The target was the signal recognition particle 19 kDa protein from the TACK group.

Target sequence: MPKARYLRRSDRVVIFPVYIDSSKTRGEGRKVSKTKGIQSPRLSELAGACSALGYDFLVEESASHPREPTESTGVVRVLKKGRKAEMLERIAAQIKRSRSEKTEKVKDK

Starting nanobody (numbered sequentially, not by an antibody scheme): QVQLVESGGGLVQVGGSLRLSCVVSGSILRNNIMGWYRQAPGKRREMVADIFYSGSADYAGSVKGRFTISRDNAKKTSYLQMNNVKPEDTGVYYCRLIDPPGYWGQGTQVTVSS

This is the structural model for those sequences.
Amino acid sequence: MPKARYLRRSDRVVIFPVYIDSSKTRGEGRKVSKTKGIQSPRLSELAGACSALGYDFLVEESASHPREPTESTGVVRVLKKGRKAEMLERIAAQIKRSRSEKTEKVKDK
Amino acid sequence: QVQLVESGGGLVQVGGSLRLSCVVSGSILRNNIMGWYRQAPGKRREMVADIFYSGSADYAGSVKGRFTISRDNAKKTSYLQMNNVKPEDTGVYYCRLIDPPGYWGQGTQVTVSS
Repeated sequence: MPKARYLRRSDRVVIFPVYIDSSKTRGEGRKVSKTKGIQSPRLSELAGACSALGYDFLVEESASHPREPTESTGVVRVLKKGRKAEMLERIAAQIKRSRSEKTEKVKDK
Repeated sequence: QVQLVESGGGLVQVGGSLRLSCVVSGSILRNNIMGWYRQAPGKRREMVADIFYSGSADYAGSVKGRFTISRDNAKKTSYLQMNNVKPEDTGVYYCRLIDPPGYWGQGTQVTVSS
């Protein structure tokens, strides 16, 4: 039974921007297919997407992925709900929606 | 409810400086992420800068080194310092909350004249 009122770091999955970055190779750290990913996602977008999806998450702004040790991209630590792979795809899809003109209510012209 | 109000827009000469402000009114119960976006006539709205509650910031490549985003958490205010402005910086500048999402200001016009 999950401990919904008492959360530890071990109950959270670590999600780096590169995991869903369709502009990166799997060797560079991508963990979803390019079609399921999003190009050049930002940490702020991961945080916004986690919020929109109702995830319980923490932001660590200075974390670096091991394969890009000289670049601090940060990470979100998300309370696991189901499979990590599915969470990654949902977060990427939400970022796509948030970038869309209809979702962001961006005015053209 | 939560509202964002931009101010400080106007005319600025090429190479000049301008400072934009965005005040959040209402209550946000947690740390937030603020951002500045802009939209030039005939173009899509684009990210300019974002800033975490801690003050950590990120920038679009086109403004890096010329613009600085900052915040005063006690005043619930974000600032965008625009230095060495160029004609392509002309547009409507919008403040937003990136986290929690869904809150935008009404925008403030910045016009760079030669």

All structures and outcomes here were computed, so they reflect predictions rather than measured affinities.

## Design 1: Asp50Trp

Asp50Trp sharply reduced predicted binding. In the parent sequence, here the starting nanobody, Asp50 of CDR2 formed a salt bridge with target Arg42 and a hydrogen bond to target Ser44. The variant had no reliable pose, probably because a bulky, neutral indole could not replace the carboxylate.

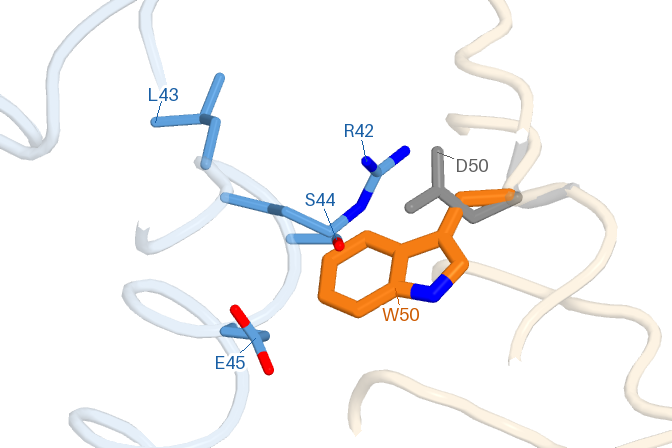
Asp50Trp overlaid on the parent pose, with the old side chain in gray, the new one in orange and target residues Arg42 to Glu45 in blue. Throughout, dashed lines are the polar contacts of just the one model drawn; only those that persist from model to model count as bonds in the text.

## Design 2: Ser54Glu and Ser56Met

Introduced into the parent sequence, Ser54Glu and Ser56Met produced a large predicted loss in binding. Both CDR2 serines had hydrogen-bonded to target Glu61, and the variant could not be placed confidently. Glutamate may have repelled Glu61, and methionine lacks a hydroxyl, but the two effects were not separated.

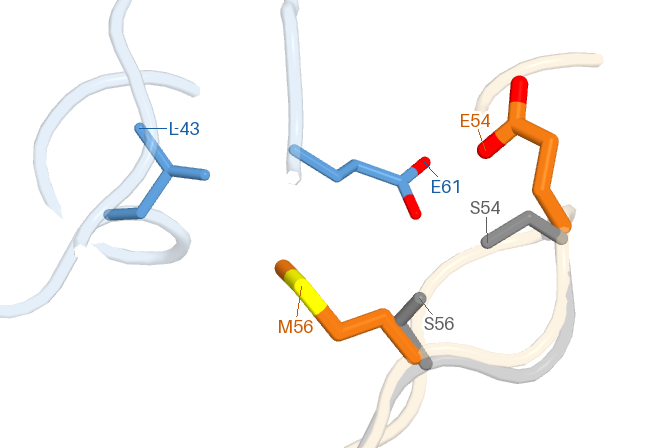
Ser54Glu and Ser56Met overlaid on the parent pose, near target Leu43 and Glu61.

## Design 3: Arg30His

The binder bearing Arg30His was predicted to engage the target much less tightly than the parent sequence. No dependable pose emerged, although Arg30 in CDR1 had made no consistent target contact. The contacts did not explain this result.

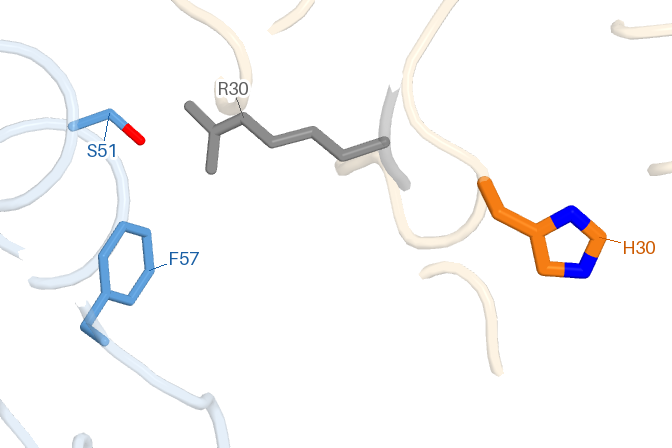
Arg30His with target Ser51 and Phe57.

## Design 4: Phe52Tyr and Asp99Gln

Against the parent sequence, the variant with Phe52Tyr and Asp99Gln was predicted to bind more tightly, and both mutations were carried forward. In CDR2, Phe52 had rested on target Leu43, Ser44, Val59 and Glu61. Tyrosine kept all but Val59 and added a hydrogen bond to the Ser44 backbone. In CDR3, Asp99 had hydrogen-bonded to target Ser51, whereas glutamine only grazed Ser51 and Phe57.

The pose shifted. Binder Ile33 reached target Val59, the binder's Ser54 backbone bonded to Glu61, and binder Ile98 moved from Ser44 to Ala47. Binder Asp50 lost its salt bridge and binder Ser56 its hydrogen bond. A ring that could both pack and hydrogen-bond plausibly helped, but neither mutation was tested alone.

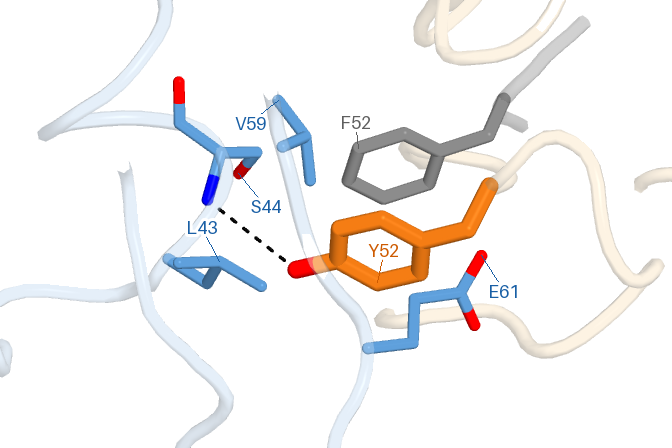
Phe52Tyr with target Leu43, Ser44, Val59 and Glu61.

## Design 5: Ile33Arg

With Ile33Arg, predicted binding deteriorated severely. Ile33 in CDR1 had packed against target Ser44 and Val59, and the arginine variant found no convincing pose. This spot seemed to suit a compact hydrophobic side chain better than a long, charged one.

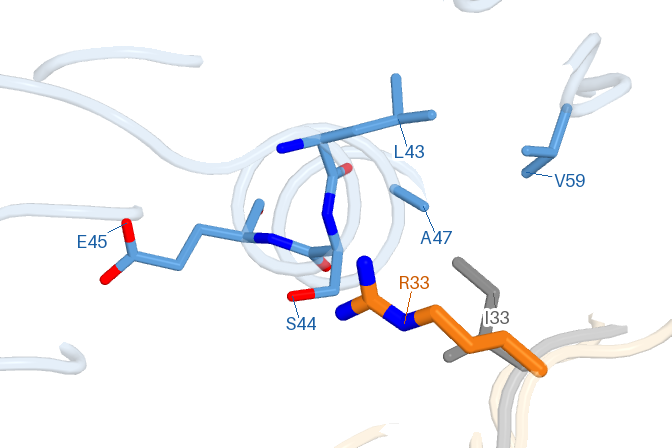
Ile33Arg overlaid on the parent pose, near target Ser44, Ala47 and Val59.

## Design 6: Ile33Trp and Pro100Met

Together, Ile33Trp and Pro100Met caused a steep drop in predicted binding. Ile33 had contacted target Ser44 and Val59, while Pro100 in CDR3 had lain against target Phe57. The variant's placement was uncertain. Tryptophan may have been too large, or losing proline may have loosened the loop.

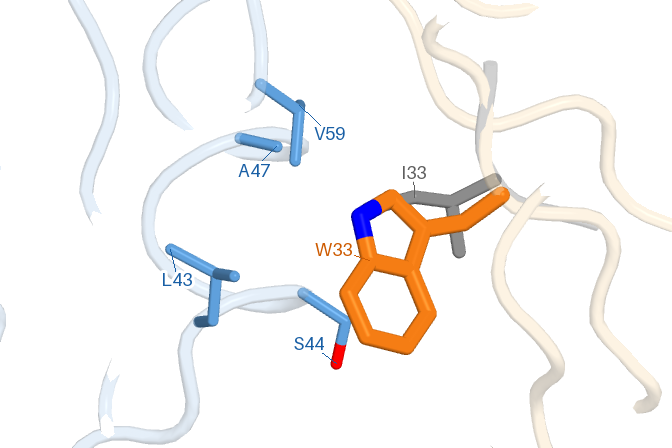
Ile33Trp overlaid on the parent pose, near target Leu43, Ser44, Ala47 and Val59.

## Design 7: Ile98Ser

The Ile98Ser binder was expected to hold the target far more weakly than the parent sequence. Ile98 in CDR3 had covered a nonpolar patch of target Ala47, Gly48 and Phe57. Small, polar serine gave no reliable pose, presumably because it fitted that patch poorly.

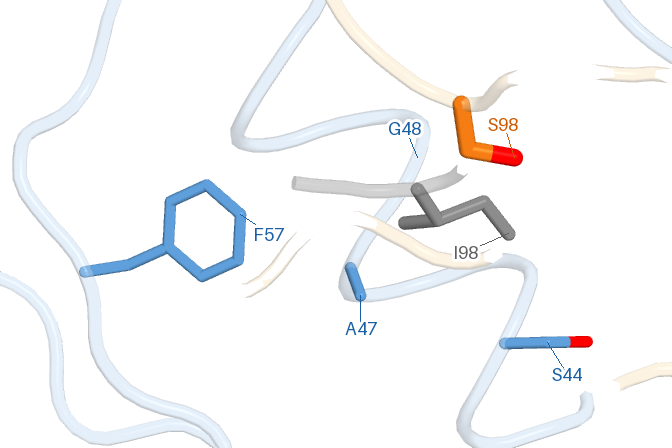
Ile98Ser with target Ser44, Ala47, Gly48 and Phe57.

## Design 8: Tyr52His and Ile98Tyr

Compared with the parent sequence, Tyr52His with Ile98Tyr was predicted to bind far more weakly. The model could not settle on a pose. Histidine may have failed to reproduce Tyr52's packing and its bond to the target Ser44 backbone. Tyrosine may equally have been the wrong shape for Ile98's patch, which would fit a need for a medium-sized aliphatic group.

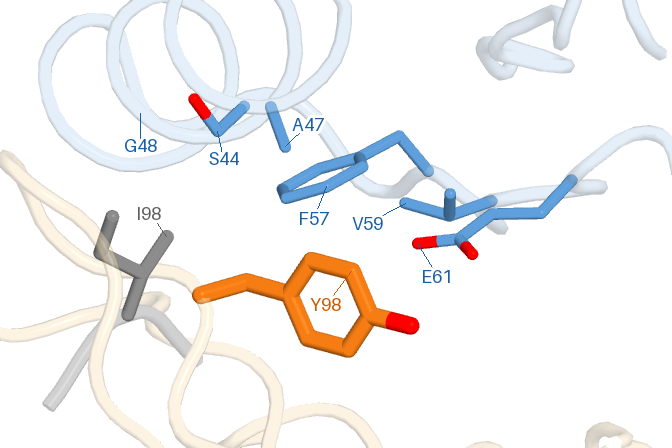
Ile98Tyr with target Ala47, Gly48, Phe57 and Val59.

## Design 9: Arg96Tyr

For Arg96Tyr, predicted binding fell markedly. Arg96, at the base of CDR3, had only brushed target Gly48, and tyrosine made no lasting contact. So small a contact change did not account for the loss.

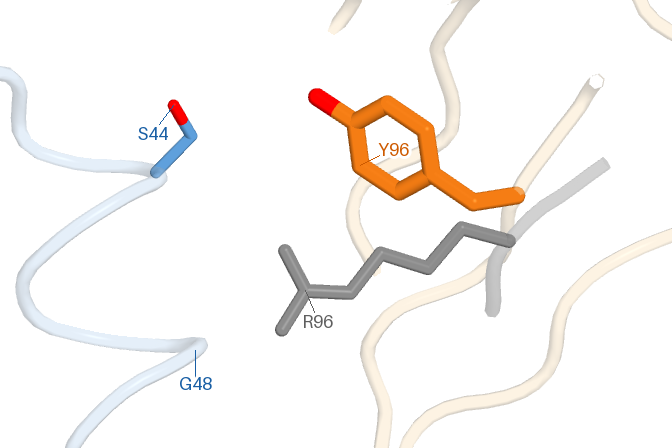
Arg96Tyr with target Ser44 and Gly48.

## Design 10: Asn31Ser and Gly102Val

Adding Asn31Ser and Gly102Val to the parent sequence produced a predicted loss in binding. In CDR1, Asn31 had grazed target Val59, and serine lightly touched Leu58 and Val59. In CDR3, valine kept Gly102's backbone hydrogen bond to target Ser51. The pose shifted, however, and binder Ile98 left target Phe57. That lost packing may have mattered, though either mutation could have caused it.

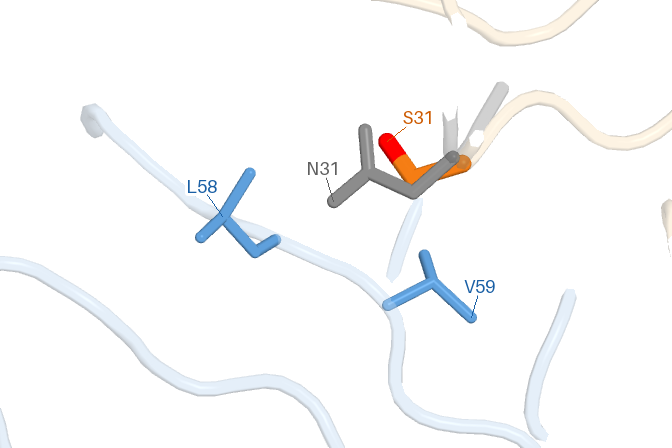
Asn31Ser with target Leu58 and Val59.

## Design 11: Tyr53Asp and Gly102Lys

The binder carrying Tyr53Asp and Gly102Lys was modelled as binding much less tightly than the parent sequence. Position 53 in CDR2 skimmed target Glu61 before and after. Lysine lost Gly102's backbone bond to target Ser51, leaving a marginal contact, and the pose moved. Repulsion between aspartate and Glu61 was one possible cause, and the loss of glycine's backbone freedom was another.

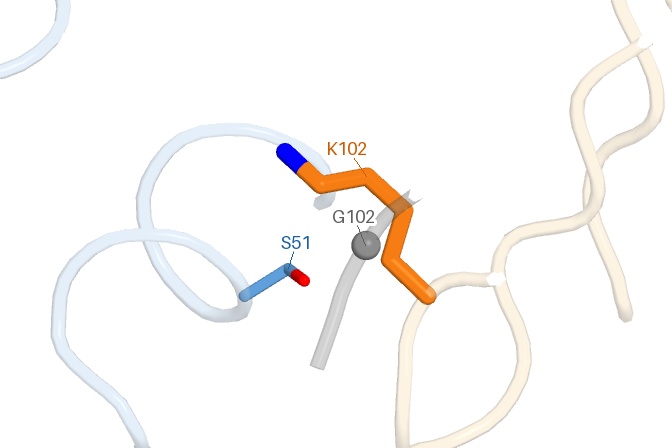
Gly102Lys with target Ser51.

## Design 12: Pro101Gly

Set against the parent sequence, Pro101Gly was predicted to bind more tightly, and it was carried forward. The backbone of Pro101 in CDR3 had hydrogen-bonded to target Ser51, which glycine only brushed. The binder's Gln99 backbone bonded to Ser51 instead, while binder Asn31 packed against target Val59 and framework Arg44 against target Lys102. Glycine's flexibility probably let the loop settle more favorably.

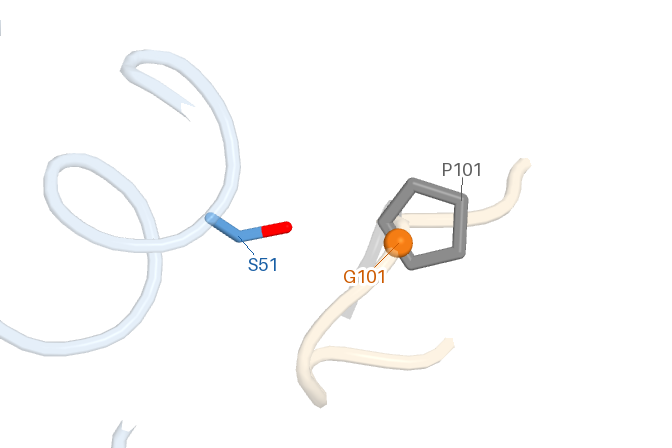
Pro101Gly with target Ser51.

## Design 13: Gln99Tyr

With Gln99Tyr, computed binding worsened greatly. Tyrosine traded Gln99's backbone bond to target Ser51 for packing on target Phe57. Binder Ile98 lost Gly48 and Phe57, and binder Asn31 lost Val59. Binder Met47 and Asp50 regained their packing and salt bridge with target Arg42, but this evidently did not compensate. The ring may have displaced Ile98 from its patch.

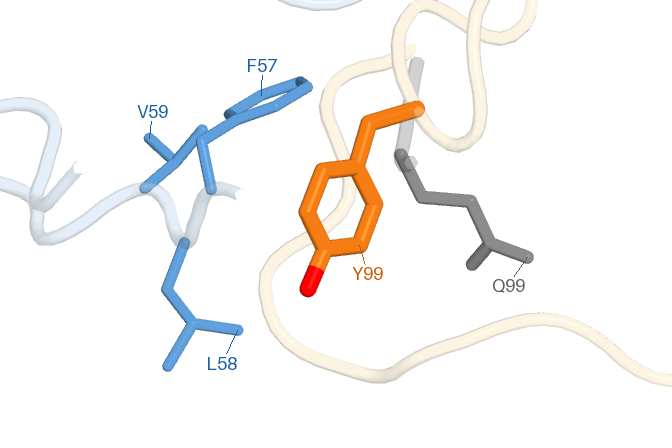
Gln99Tyr with target Phe57, Leu58 and Val59.

## Design 14: Asp50Ser

Placed in the parent sequence, Asp50Ser lowered predicted binding. Asp50 had packed against and hydrogen-bonded to target Ser44, whereas serine made no stable contact. Framework Arg44 also lost its bond to the target Arg99 backbone. Serine was probably too short, and with the tryptophan result this suggested that aspartate's reach and polarity mattered even without the salt bridge.

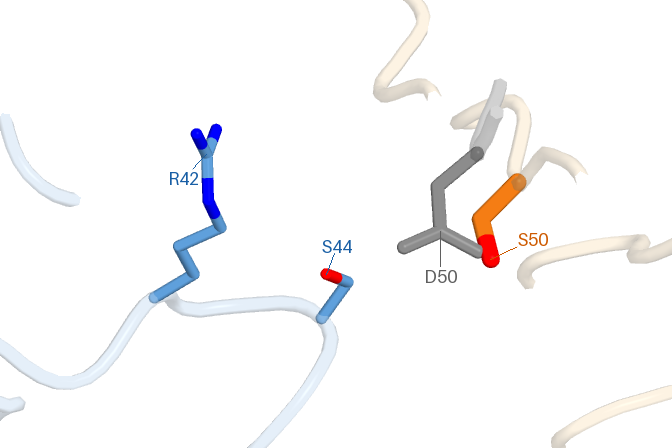
Asp50Ser with target Arg42 and Ser44.

## Design 15: Gly101Arg

The Gly101Arg binder was predicted to engage the target less tightly than the parent sequence. Both residues only grazed target Ser51, but the backbone bond to it passed from binder Gln99 to Pro100. Binder Asn31 lost target Val59, and binder Ile98 lost target Gly48. Like proline, arginine may have restricted a loop shape that glycine allowed.

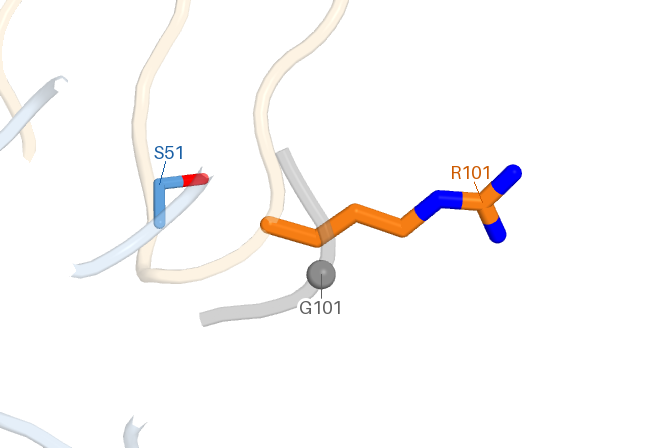
Gly101Arg with target Ser51.

## Design 16: Ile33Arg and Tyr53Trp

Relative to the parent sequence, the variant with Ile33Arg and Tyr53Trp was predicted to bind far more weakly. Ile33 had packed on target Ser44 and Val59, and Tyr53's backbone had bonded to target Glu61. No trustworthy pose remained. Ile33Arg alone had already been highly damaging, so the effect of Tyr53Trp stayed unknown.

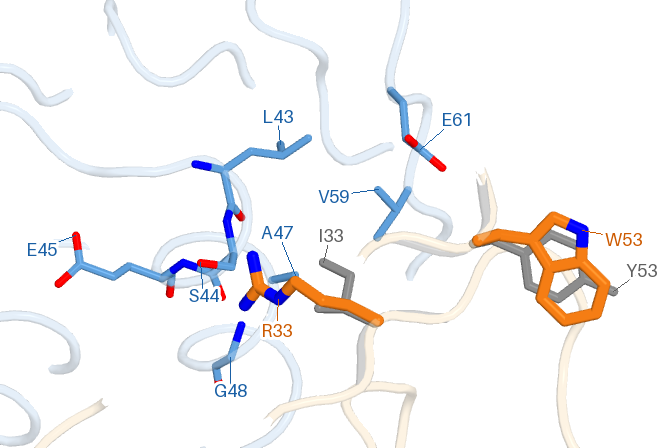
Ile33Arg and Tyr53Trp overlaid on the parent pose, near target Ser44, Val59 and Glu61.

## The final sequence and the target's preferences

Design 12 was the best overall, combining Phe52Tyr, Asp99Gln and Pro101Gly. It was predicted to bind far better than the starting nanobody, with moderate confidence in the interface.

Final sequence: QVQLVESGGGLVQVGGSLRLSCVVSGSILRNNIMGWYRQAPGKRREMVADIYYSGSADYAGSVKGRFTISRDNAKKTSYLQMNNVKPEDTGVYYCRLIQPGGYWGQGTQVTVSS

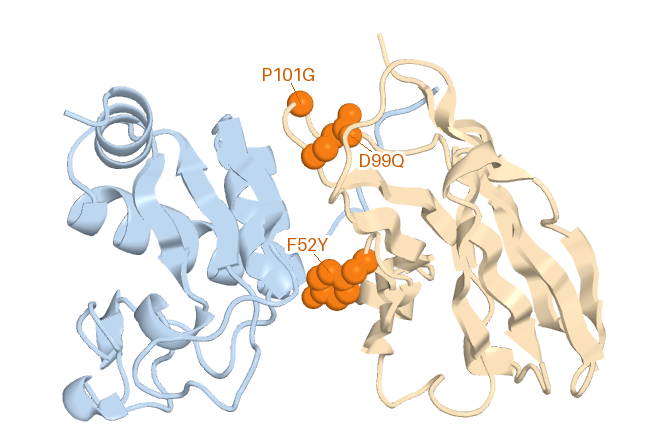
The final complex, with the target in pale blue, the binder in pale orange and the side chains changed from the start as orange spheres.

The predictions favored compact hydrophobic side chains at the center: binder Ile33 on target Ser44 and Val59, and binder Ile98 on target Ala47, Gly48 and Phe57, with binder Pro100 alongside. In CDR2 they favored aspartate at 50 and tyrosine at 52, both bonding to target Ser44, and a small hydrogen-bond donor at 54 facing target Glu61. CDR3 did best with glycines at 101 and 102 and glutamine at 99, with backbone bonds from 99 and 102 to target Ser51. Framework Gln39, Arg44 and Arg45 added polar contacts to the target's Arg99 to Thr103 stretch, but were never varied.

The predictions disfavored bulk or charge at binder position 33, replacement of Asp50 or Ile98, an aromatic ring at 99 and larger residues at 101. Paired mutations also cautioned against acidic side chains near target Glu61 and against replacing binder Gly102. Binder Arg30 and Arg96 appeared worth keeping despite making little or no contact.